The starting design was a minibinder of 65 residues, with two helices lying against a hydroxyacylglutathione hydrolase from Anaeromyxobacter dehalogenans.

Target sequence: MIFDRRRYGKDNYTYLLAAGGDAALVDPGDPDAALALAAAHGVRPRWILHTHGHADHTGGTAAVARALGAQVLGHGGDAARYRPDVDLAGRAEVALGALALRVHPVPGHTPGSVLLEWEGRLLTGDTLFWAGCGNCRHGGDPARLAESFLGPIARLDGGLEVHPGHDYAAPNLAFALALEPDGAAARARLAEVEAAHAAGLEPAPSTLAGERAVNPFLRLDAPGVAAAVARAEPSAAAAGPARRFVALRALRDRA

Starting binder sequence: MTEEEYFKEMEEEIKEMEREAEELKNSDGKGSKQTYKQYLKHLENFKKNTKEQREEFEREKRRKA

Predicted complex (target, then binder):
């Protein structure tokens, strides 16, 4: 069983999943990075999976699919952005040979955003980041993102590892600490992330339980987060959690 | 999203990547020149893939005609 990642561009990740002679690439936004990742493990992926359809995550897909003869799977809500062979819409599970994945629709960042769950891991694309969440500036909807966080994401097991589409940990933790300056967990995580970067390494993944301890978008009721929302948008502070999420997303956009 | 809108979005992404490449070129720090070379290679791949996607689109239009 192989799970691995490769950074490309400024801060993007592509991933490799392999088990029992079967392999898939996730979000191959750069074809050289994705093919090198597969080659490093001596595998020939037959499938490409997308968390969502933004160009920086799909940019290598046509080239990789052609090189490997691979099928492309993605959620049809984003089909205008790329051309999946298999639509993930309406599929709670996908079997790709020995690879068994769960698919969680989480619209918000894009209409077709999904979380892909495999062997205790979540591939979260640009919906859930370490200590943050995706913005909605490029075809997204903050109200739908709030629903995805308050519903399906809130119900997920805390032991799942979070594997995002970008390494935004450092600026996200800086924002988290601005809201909760006494946040020991966020401070410790930031030190860990900075040490990894200084060593030329990628940060270790958090668990979802770890995210619930540091990520403001999973901590709407924490006193520091609630106070920041109340100061920024008093009417949202008096409203329900979806309105408070949207206000927090707007506060992050301005930060 | 129409295919025309998609390729406009791809061209805007290329412009953003070119700005980021210029910022990396002027960076001072450990590993900056290797990071810059990796980013330029990524940018080159992205441009090539965008061109190939447009060519694929035009071939599909001809088959449907």
């Amino acid at each position: 069983m192989i799970f691995d990642r490769r950074r490309y561009g400024k801060d993007n990740y592509t991933y490799l999943l392999a088990a029992g002679g079967d392999a898939a690439l996730v979000d191959p936004g750069d074809p050289d990075a994705a093919l090198a990742l597969a080659a490093a493990h001596g595998v020939r992926p037959r499938w490409i999976l997308h968390t969502h359809g933004h160009a920086d995550h799909t940019g290598g897909t046509a080239a990789v699919a052609r090189a490997l003869g691979a099928q492309v799977l993605g959620h049809g809500g984003d089909a205008a952005r790329y051309r999946p062979d298999v639509d993930l819409a309406g599929r709670a599970e996908v079997a790709l040979g020995a690879l068994a994945l769960r698919v969680h629709p989480v619209p918000g960042h894009t209409p077709g955003s999904v979380l892909l769950e495999w062997e205790g891991r979540l591939l979260t694309g640009d919906t859930l980041f370490w200590a943050g969440c995706g913005n909605c500036r490029h075809g997204g909807d903050p109200a739908r993102l709030a629903e995805s966080f308050l519903g399906p994401i809130a119900r997920l097991d805390g032991g799942l590892e979070v594997h995002p589409g970008h390494d935004y940990a450092a600026p996200n933790l800086a924002f988290a600490l601005a809201l909760e300056p006494d946040g020991a967990a966020a401070r410790a995580r930031l030190a860990e992330v900075e040490a990894a970067h200084a060593a030329g390494l990628e940060p270790a993944p958090s668990t979802l339980a770890g995210e619930r301890a540091v990520n403001p978008f999973l901590r709407l009721d924490a006193p520091g987060v609630a106070a920041a929302v109340a100061r920024a948008e008093p009417s949202a502070a008096a409203a329900g959690p979806a309105r408070r999420f949207v206000a927090l997303r707007a506060l992050r956009d301005r930060a | 999203m129409t295919e025309e809108e998609y390729f406009k979005e791809m061209e805007e992404e290329i412009k953003e990547m070119e700005r980021e490449a210029e910022e990396l070129k002027n960076s001072d720090g450990k590993g900056s020149k290797q990071t810059y070379k990796q980013y330029l290679k990524h940018l080159e791949n992205f441009k090539k893939n965008t061109k190939e996607q447009r060519e694929e689109f035009e071939r599909e239009k001809r088959r449907k005609a």

Along the binder's first helix, Glu3, Tyr6 and Glu9 met the target's Arg81 and Arg83, while Met10 rested on its Ala55. The second helix ran past the target's Gly9, Asp30, Asp32 and Gly59.

The structures were computed, and every gain or loss in binding was a prediction, never a measurement. Each variant was built from the best design so far, the parent, and compared with it.

## Variant 1: Glu3 and Tyr6

We began with E3D and Y6E. The binder's Glu3 had formed a salt bridge with the target's Arg83, and Tyr6 had leaned on Arg81. The pair was predicted to be severely damaging, and no reliable pose emerged. A shorter acid might have missed Arg83, or a charge might have suited position 6 poorly; the two effects could not be separated.

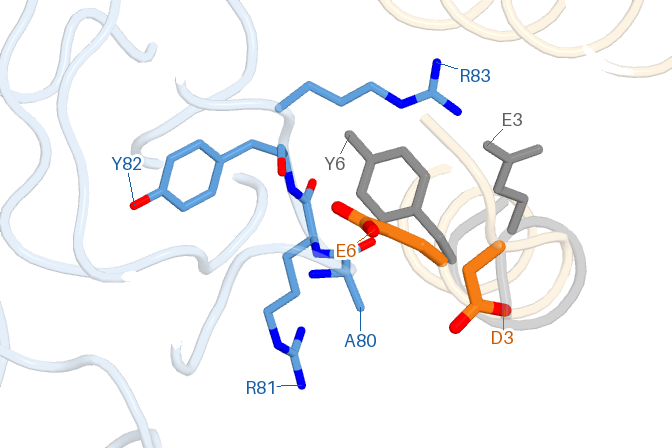
Y6E and E3D overlaid on the parent's pose near target Ala80 to Arg83, with old side chains gray, new ones orange and target residues blue. These views use one predicted model apiece and draw its polar contacts as dashes; a bond that most other predictions lack is treated as absent in the text.

## Variant 2: Glu9

E9L replaced the glutamate that paired with the target's Arg81. By the model, this variant was far less likely to bind, and its placement was uncertain. Leucine put greasy bulk beside a positive charge, a plausible liability.

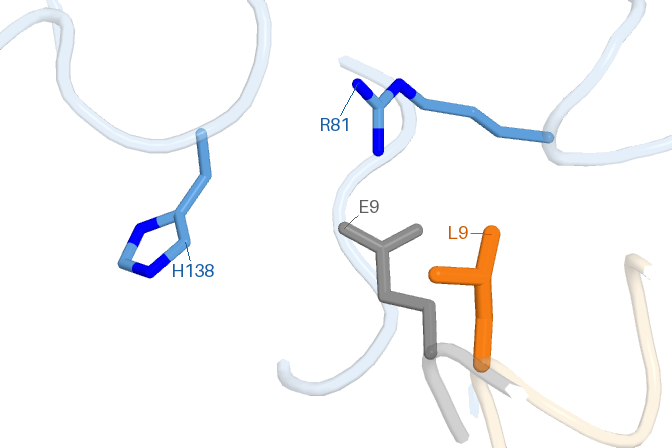
E9L beside target Arg81 and His138.

## Variant 3: Glu9 and Phe57

Next, E9L came with F57Y, removing the same salt bridge and altering a phenylalanine with no lasting target contact. Binding was predicted to be much worse, again without a dependable pose. The leucine alone had been enough for such a loss.

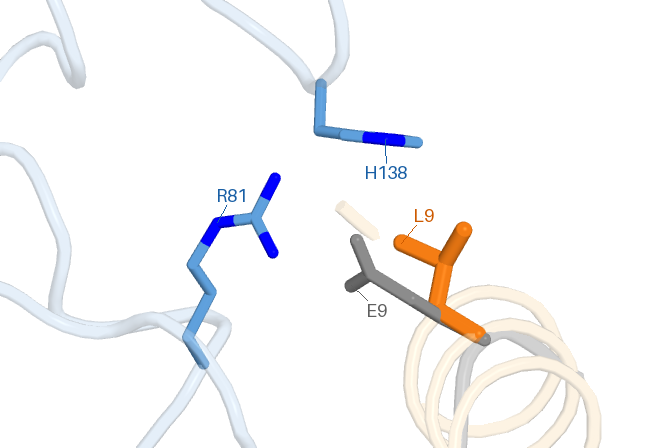
E9L superimposed on the parent's pose, near target Arg81 and His138.

## Variant 4: Gln53

Q53F put an aromatic ring in place of a glutamine that only grazed the target's Ala62. The modelled interface deteriorated, leaving no trustworthy arrangement. So faint an original contact did not explain the loss.

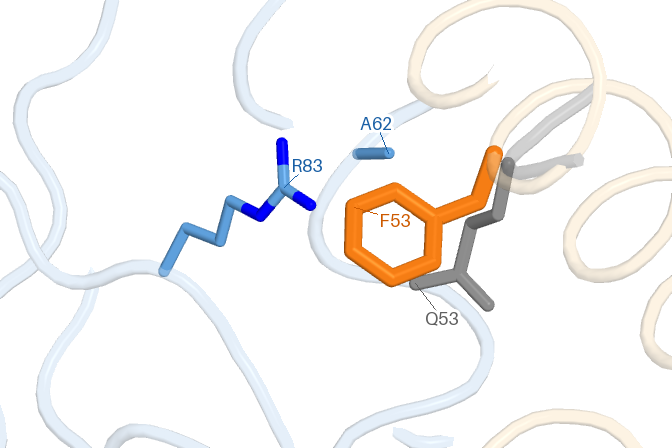
Q53F overlaid on the parent's pose, with target Ala62 and Arg83.

## Variant 5: Glu9

E9N exchanged the acidic partner of the target's Arg81 for a shorter, neutral amide. It was predicted to be highly damaging, and the binder found no convincing position. Polarity alone apparently could not stand in for glutamate in this parent.

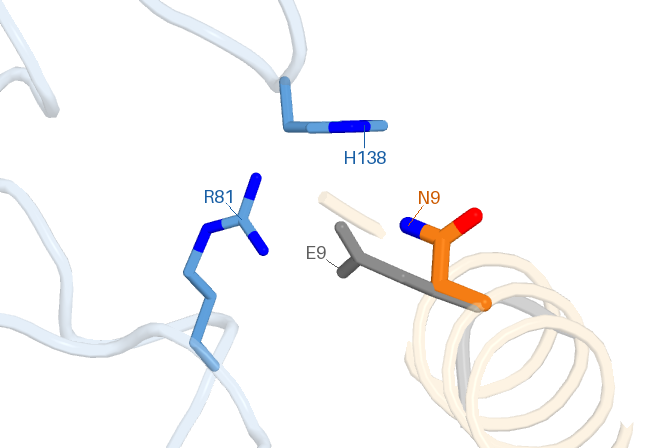
E9N laid onto the parent's pose, near target Arg81 and His138.

## Variant 6: His42

The binder's His42 nestled against the target's Tyr8, Gly9 and Asp30, hydrogen bonding to the aspartate. With H42F, the variant was predicted to bind worse. Its pose was unresolved, but phenylalanine lacks the ring nitrogens needed for that bond.

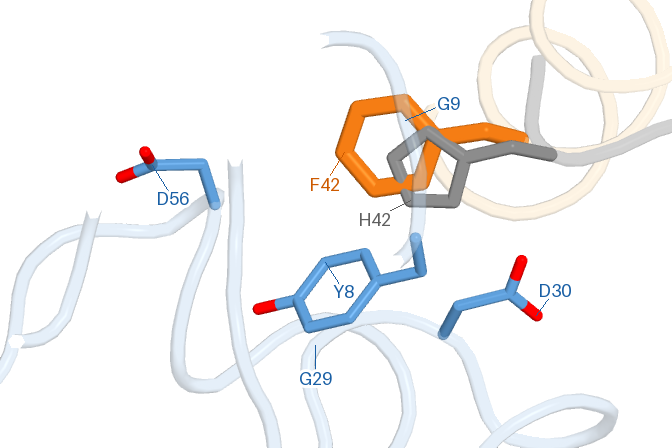
H42F among target Tyr8, Gly9, Asp30 and Asp56.

## Variant 7: His42 and Phe46

H42S and F46Y altered both the histidine bonded to the target's Asp30 and the ring resting on its Ala55 and Gly59. The modelled interface deteriorated sharply, with no credible pose. Serine might have been too short, or tyrosine too large, and either could have been responsible.

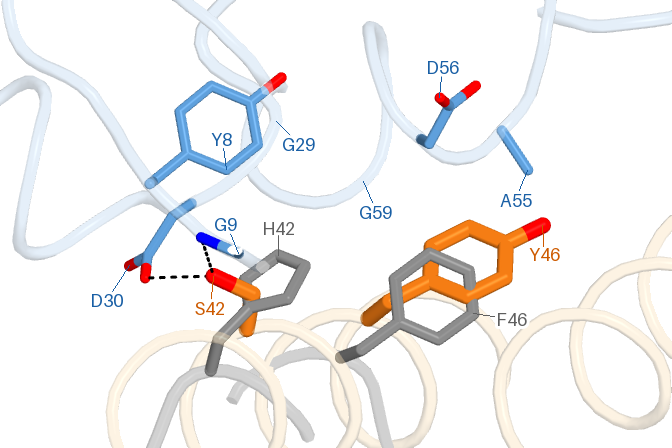
H42S and F46Y near target Gly9, Asp30, Ala55 and Gly59.

## Variant 8: Met1 and Met10

M1F and M10Y replaced two methionines, the first lying on the target's Ala80 and Arg81, the second on Ala55. Together they were predicted to be advantageous, and this became the parent. Phe1 and Tyr10 kept those contacts, Tyr10 added a hydrogen bond to the target's Thr58, and the binder's Glu13 settled against Asp56. The new bond might have helped, though neither change was tried alone.

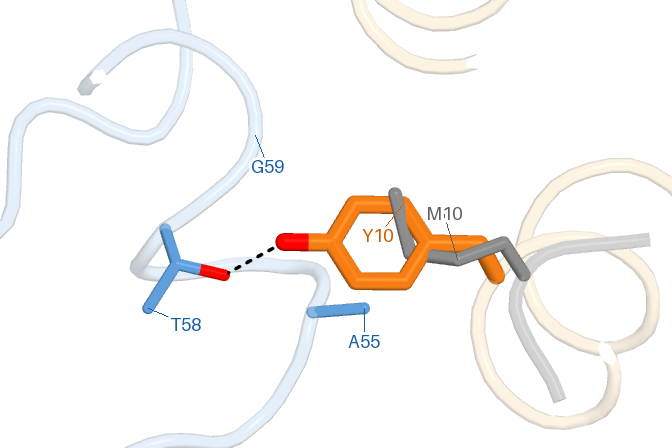
M10Y beside target Ala55, Thr58 and Gly59.

## Variant 9: His42

H42M put a flexible chain where histidine had met the target's Tyr8, Gly9 and Asp30. The model rated it much less likely to bind and could not place it reliably. Like phenylalanine, methionine could not donate a side-chain hydrogen bond, and it also gave up the flat ring.

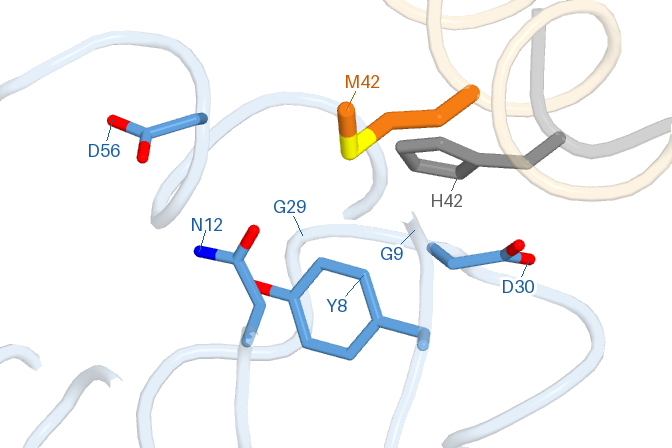
H42M near target Tyr8, Gly9, Asp30 and Asp56.

## Variant 10: His42 and Glu60

H42F was now combined with E60D, changing the binder's partners for the target's Asp30 and Arg83, respectively. The result was predicted to bind worse. Phe42 still lay against Tyr8, Gly9 and Asp30 but made no hydrogen bond, while Asp60 had no persistent contact. Given the earlier result for H42F, the missing histidine was the likelier cause.

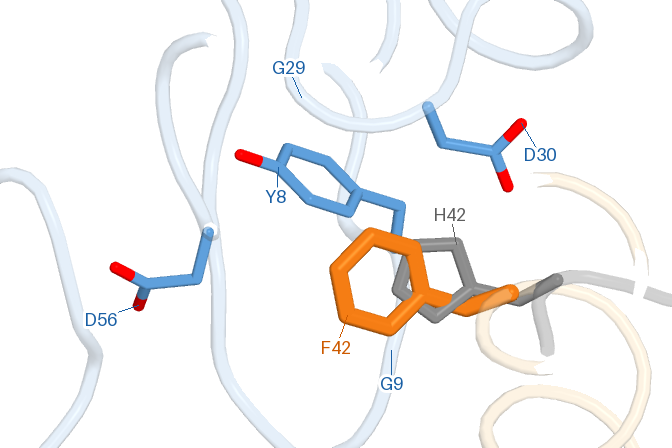
H42F against target Tyr8, Gly9 and Asp30.

## Variant 11: Phe46

F46V shrank the side chain covering the target's Ala55 and Gly59. The modelled interface improved, and the change was kept. Val46 touched only Ala55, but the binder's Tyr6 and Tyr10 gained hydrogen bonds to the backbone of Ala80 and Arg81, respectively. Tyr10 let go of Thr58, and Glu13 no longer crowded the target's like-charged Asp56. Less bulk probably let the helices settle more comfortably.

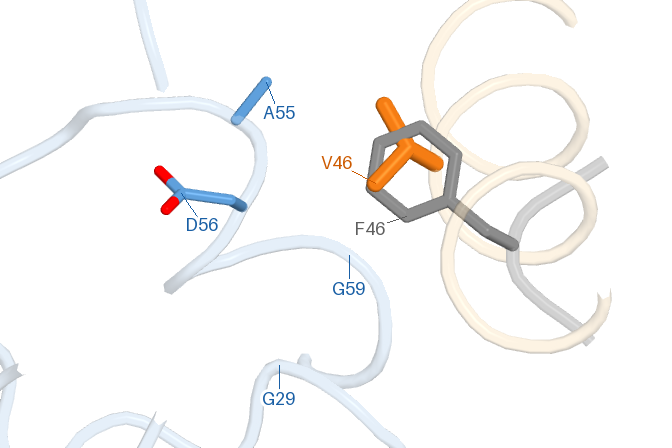
F46V near target Ala55, Asp56 and Gly59.

## Variant 12: Gln38 and Asn45

Q38R and N45H changed a glutamine that brushed the target's Gly9 and an asparagine lying on its Pro31. This variant was more likely to bind, by the model, and became the parent. Arg38 stretched along Tyr8 and Gly9, hydrogen bonding to the backbone of Gly9 and Lys10 despite the target's nearby Arg7. His45 kept Pro31 and bonded to Asp32. These gains seemingly outweighed some losses elsewhere, although the credit could not be divided.

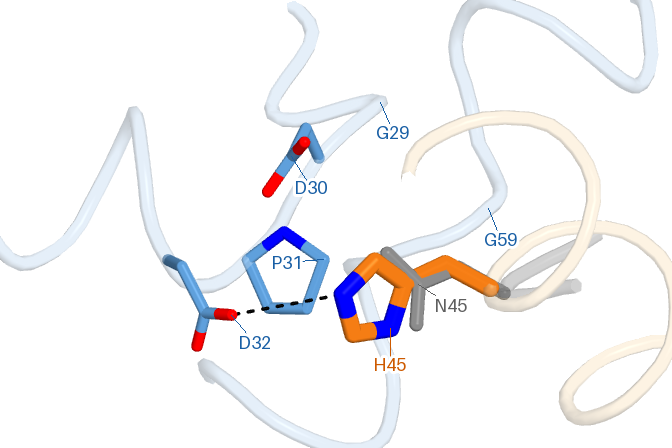
N45H beside target Asp30, Pro31 and Asp32.

## Variant 13: Glu9 and Phe57

E9G and F57Y removed the salt bridge to the target's Arg81 and added a hydroxyl to a ring without regular target contact. The pair was predicted to be tolerated, with no real gain, so the parent stayed. Gly9 of the binder only skimmed Arg81, as Tyr57 did Arg83. Perhaps this parent depended less on the bridge, or glycine avoided an awkward fit that leucine and asparagine had imposed.

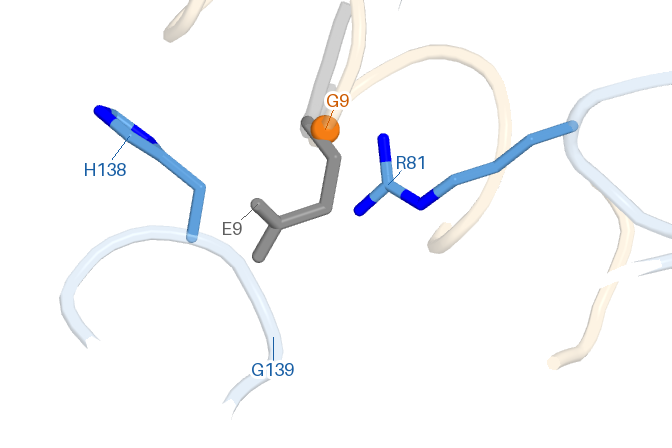
E9G near target Arg81, His138 and Gly139.

## Variant 14: Asn49

N49L made the side chain resting on the target's Gly59 hydrophobic. The change was predicted to be damaging. Leu49 also reached Ala55 and Thr58, and the first helix gained contacts at the target's His138 and Gly139, but the binder's Glu13 lost its hold on His54 and Ala55. The extra packing might have nudged the binder out of a better position.

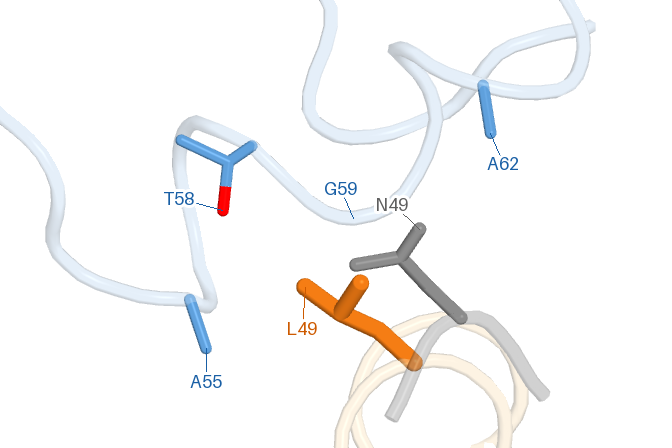
N49L against target Ala55, Thr58 and Gly59.

## Variant 15: Glu20

E20Q neutralized a glutamate at the fringe of the target's Lys10. Predicted binding was essentially unchanged, and the parent was retained. Gln20 hydrogen bonded to Lys10 while the binder's Glu16 lost its bond to His138, possibly an even trade.

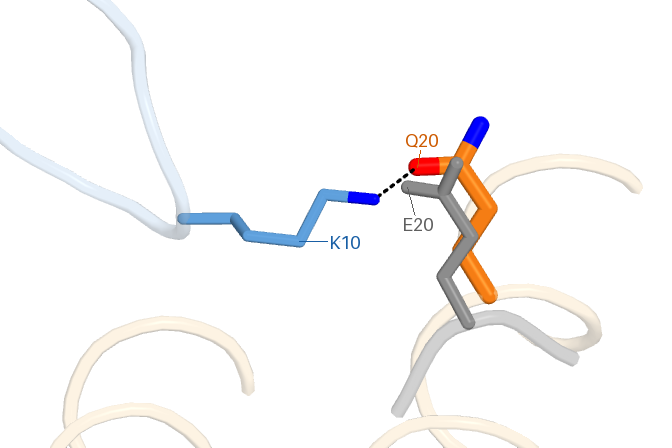
E20Q beside target Lys10.

## Variant 16: Tyr6

Y6A removed a ring that lay on the target's Ala80 and Arg81 and hydrogen bonded to the latter's backbone. The variant was predicted to bind better and was carried forward. Ala6 still touched both residues, while the binder's Phe1 gained contact with Arg81, and Glu3 met Ala80 and bridged to Arg83. Although Glu13 lost a salt bridge to Arg81, a small, uncharged side chain probably let this end of the helix sit closer.

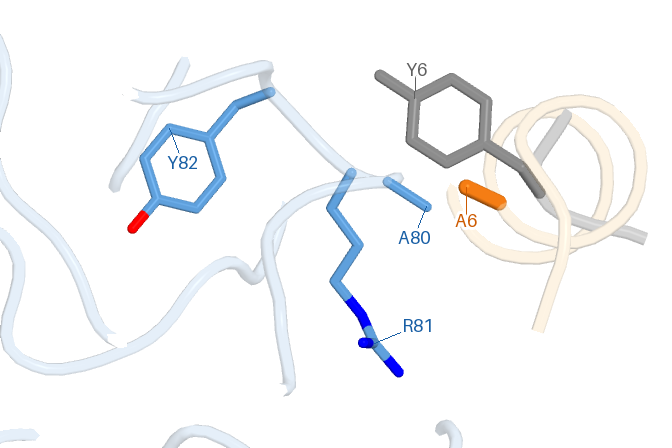
Y6A next to target Ala80, Arg81 and Tyr82.

## Variant 17: Glu60

E60D, by itself, shortened an acid paired with the target's Arg83. The model found it about as likely to bind, so the parent stood. Asp60 kept the salt bridge, and the binder's Glu56 formed another to the same arginine. Either acid seemed adequate, further implicating His42 in the earlier paired loss.

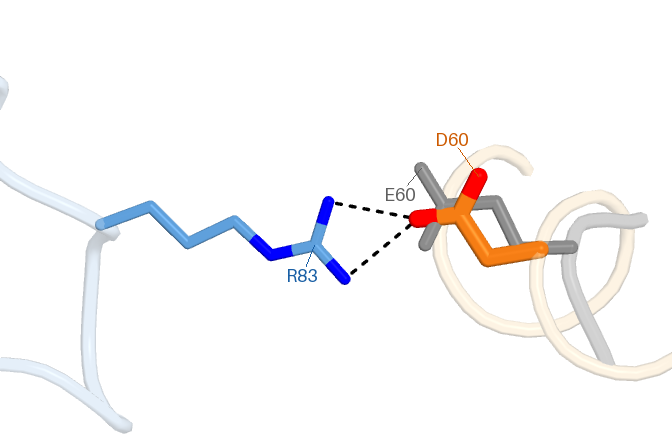
E60D beside target Arg83.

## Variant 18: Glu3 and Glu16

E3W and E16S replaced two acids. Glu3 had touched the target's Ala80 and paired with Arg83, while Glu16 had paired with Arg137 and hydrogen bonded to His138. The modelled interface deteriorated. Trp3 lay on Ala80 and Arg83, Ser16 scarcely reached His138, and the binder's Tyr10 lost contacts with His54 and Thr58. Giving up both salt bridges probably hurt, though neither change was isolated.

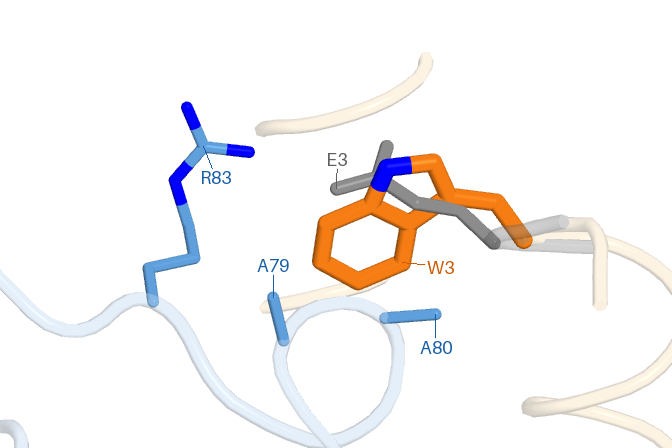
E3W near target Ala79, Ala80 and Arg83.

## What this target wanted

The best design was variant 16, carrying M1F, Y6A, M10Y, Q38R, N45H and F46V. It was predicted to bind far better than the start, with a confidently modelled interface.

Final binder sequence: FTEEEAFKEYEEEIKEMEREAEELKNSDGKGSKQTYKRYLKHLEHVKKNTKEQREEFEREKRRKA

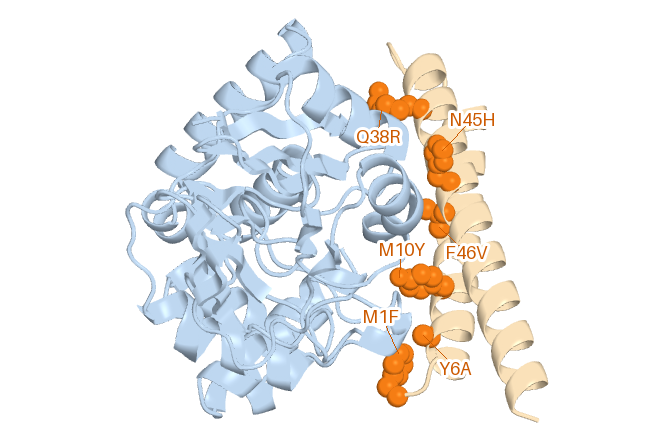
The final complex, with the target pale blue, the binder pale orange and side chains that differ from the start as orange spheres.

On the first helix, the predictions favored tyrosine at binder position 10, hydrogen bonding to the target's Thr58 and the backbone of Gly53 and Arg81; it arrived together with Phe1. Acids at positions 3, 9 and 16 complemented the target's Arg83, Arg81 and Arg137, although position 9 tolerated glycine in a later parent.

On the second helix, they favored histidine at 42 over every substitute tried. It finally lay against the target's Tyr8 and Gly9, bonding to the backbone of Asp56 rather than to Asp30. Arg38 and His45, adopted as a pair, supplied hydrogen bonds to the target's Gly9–Lys10 loop and Asp32. Positions 20 and 60 accepted conservative changes.

Finally, the predictions favored small, nonpolar side chains at 6 and 46, facing the target's Ala80 and Ala55. They argued against leucine or asparagine at 9, and against hydrophobic replacements for the polar residues at 42, 49 and 53.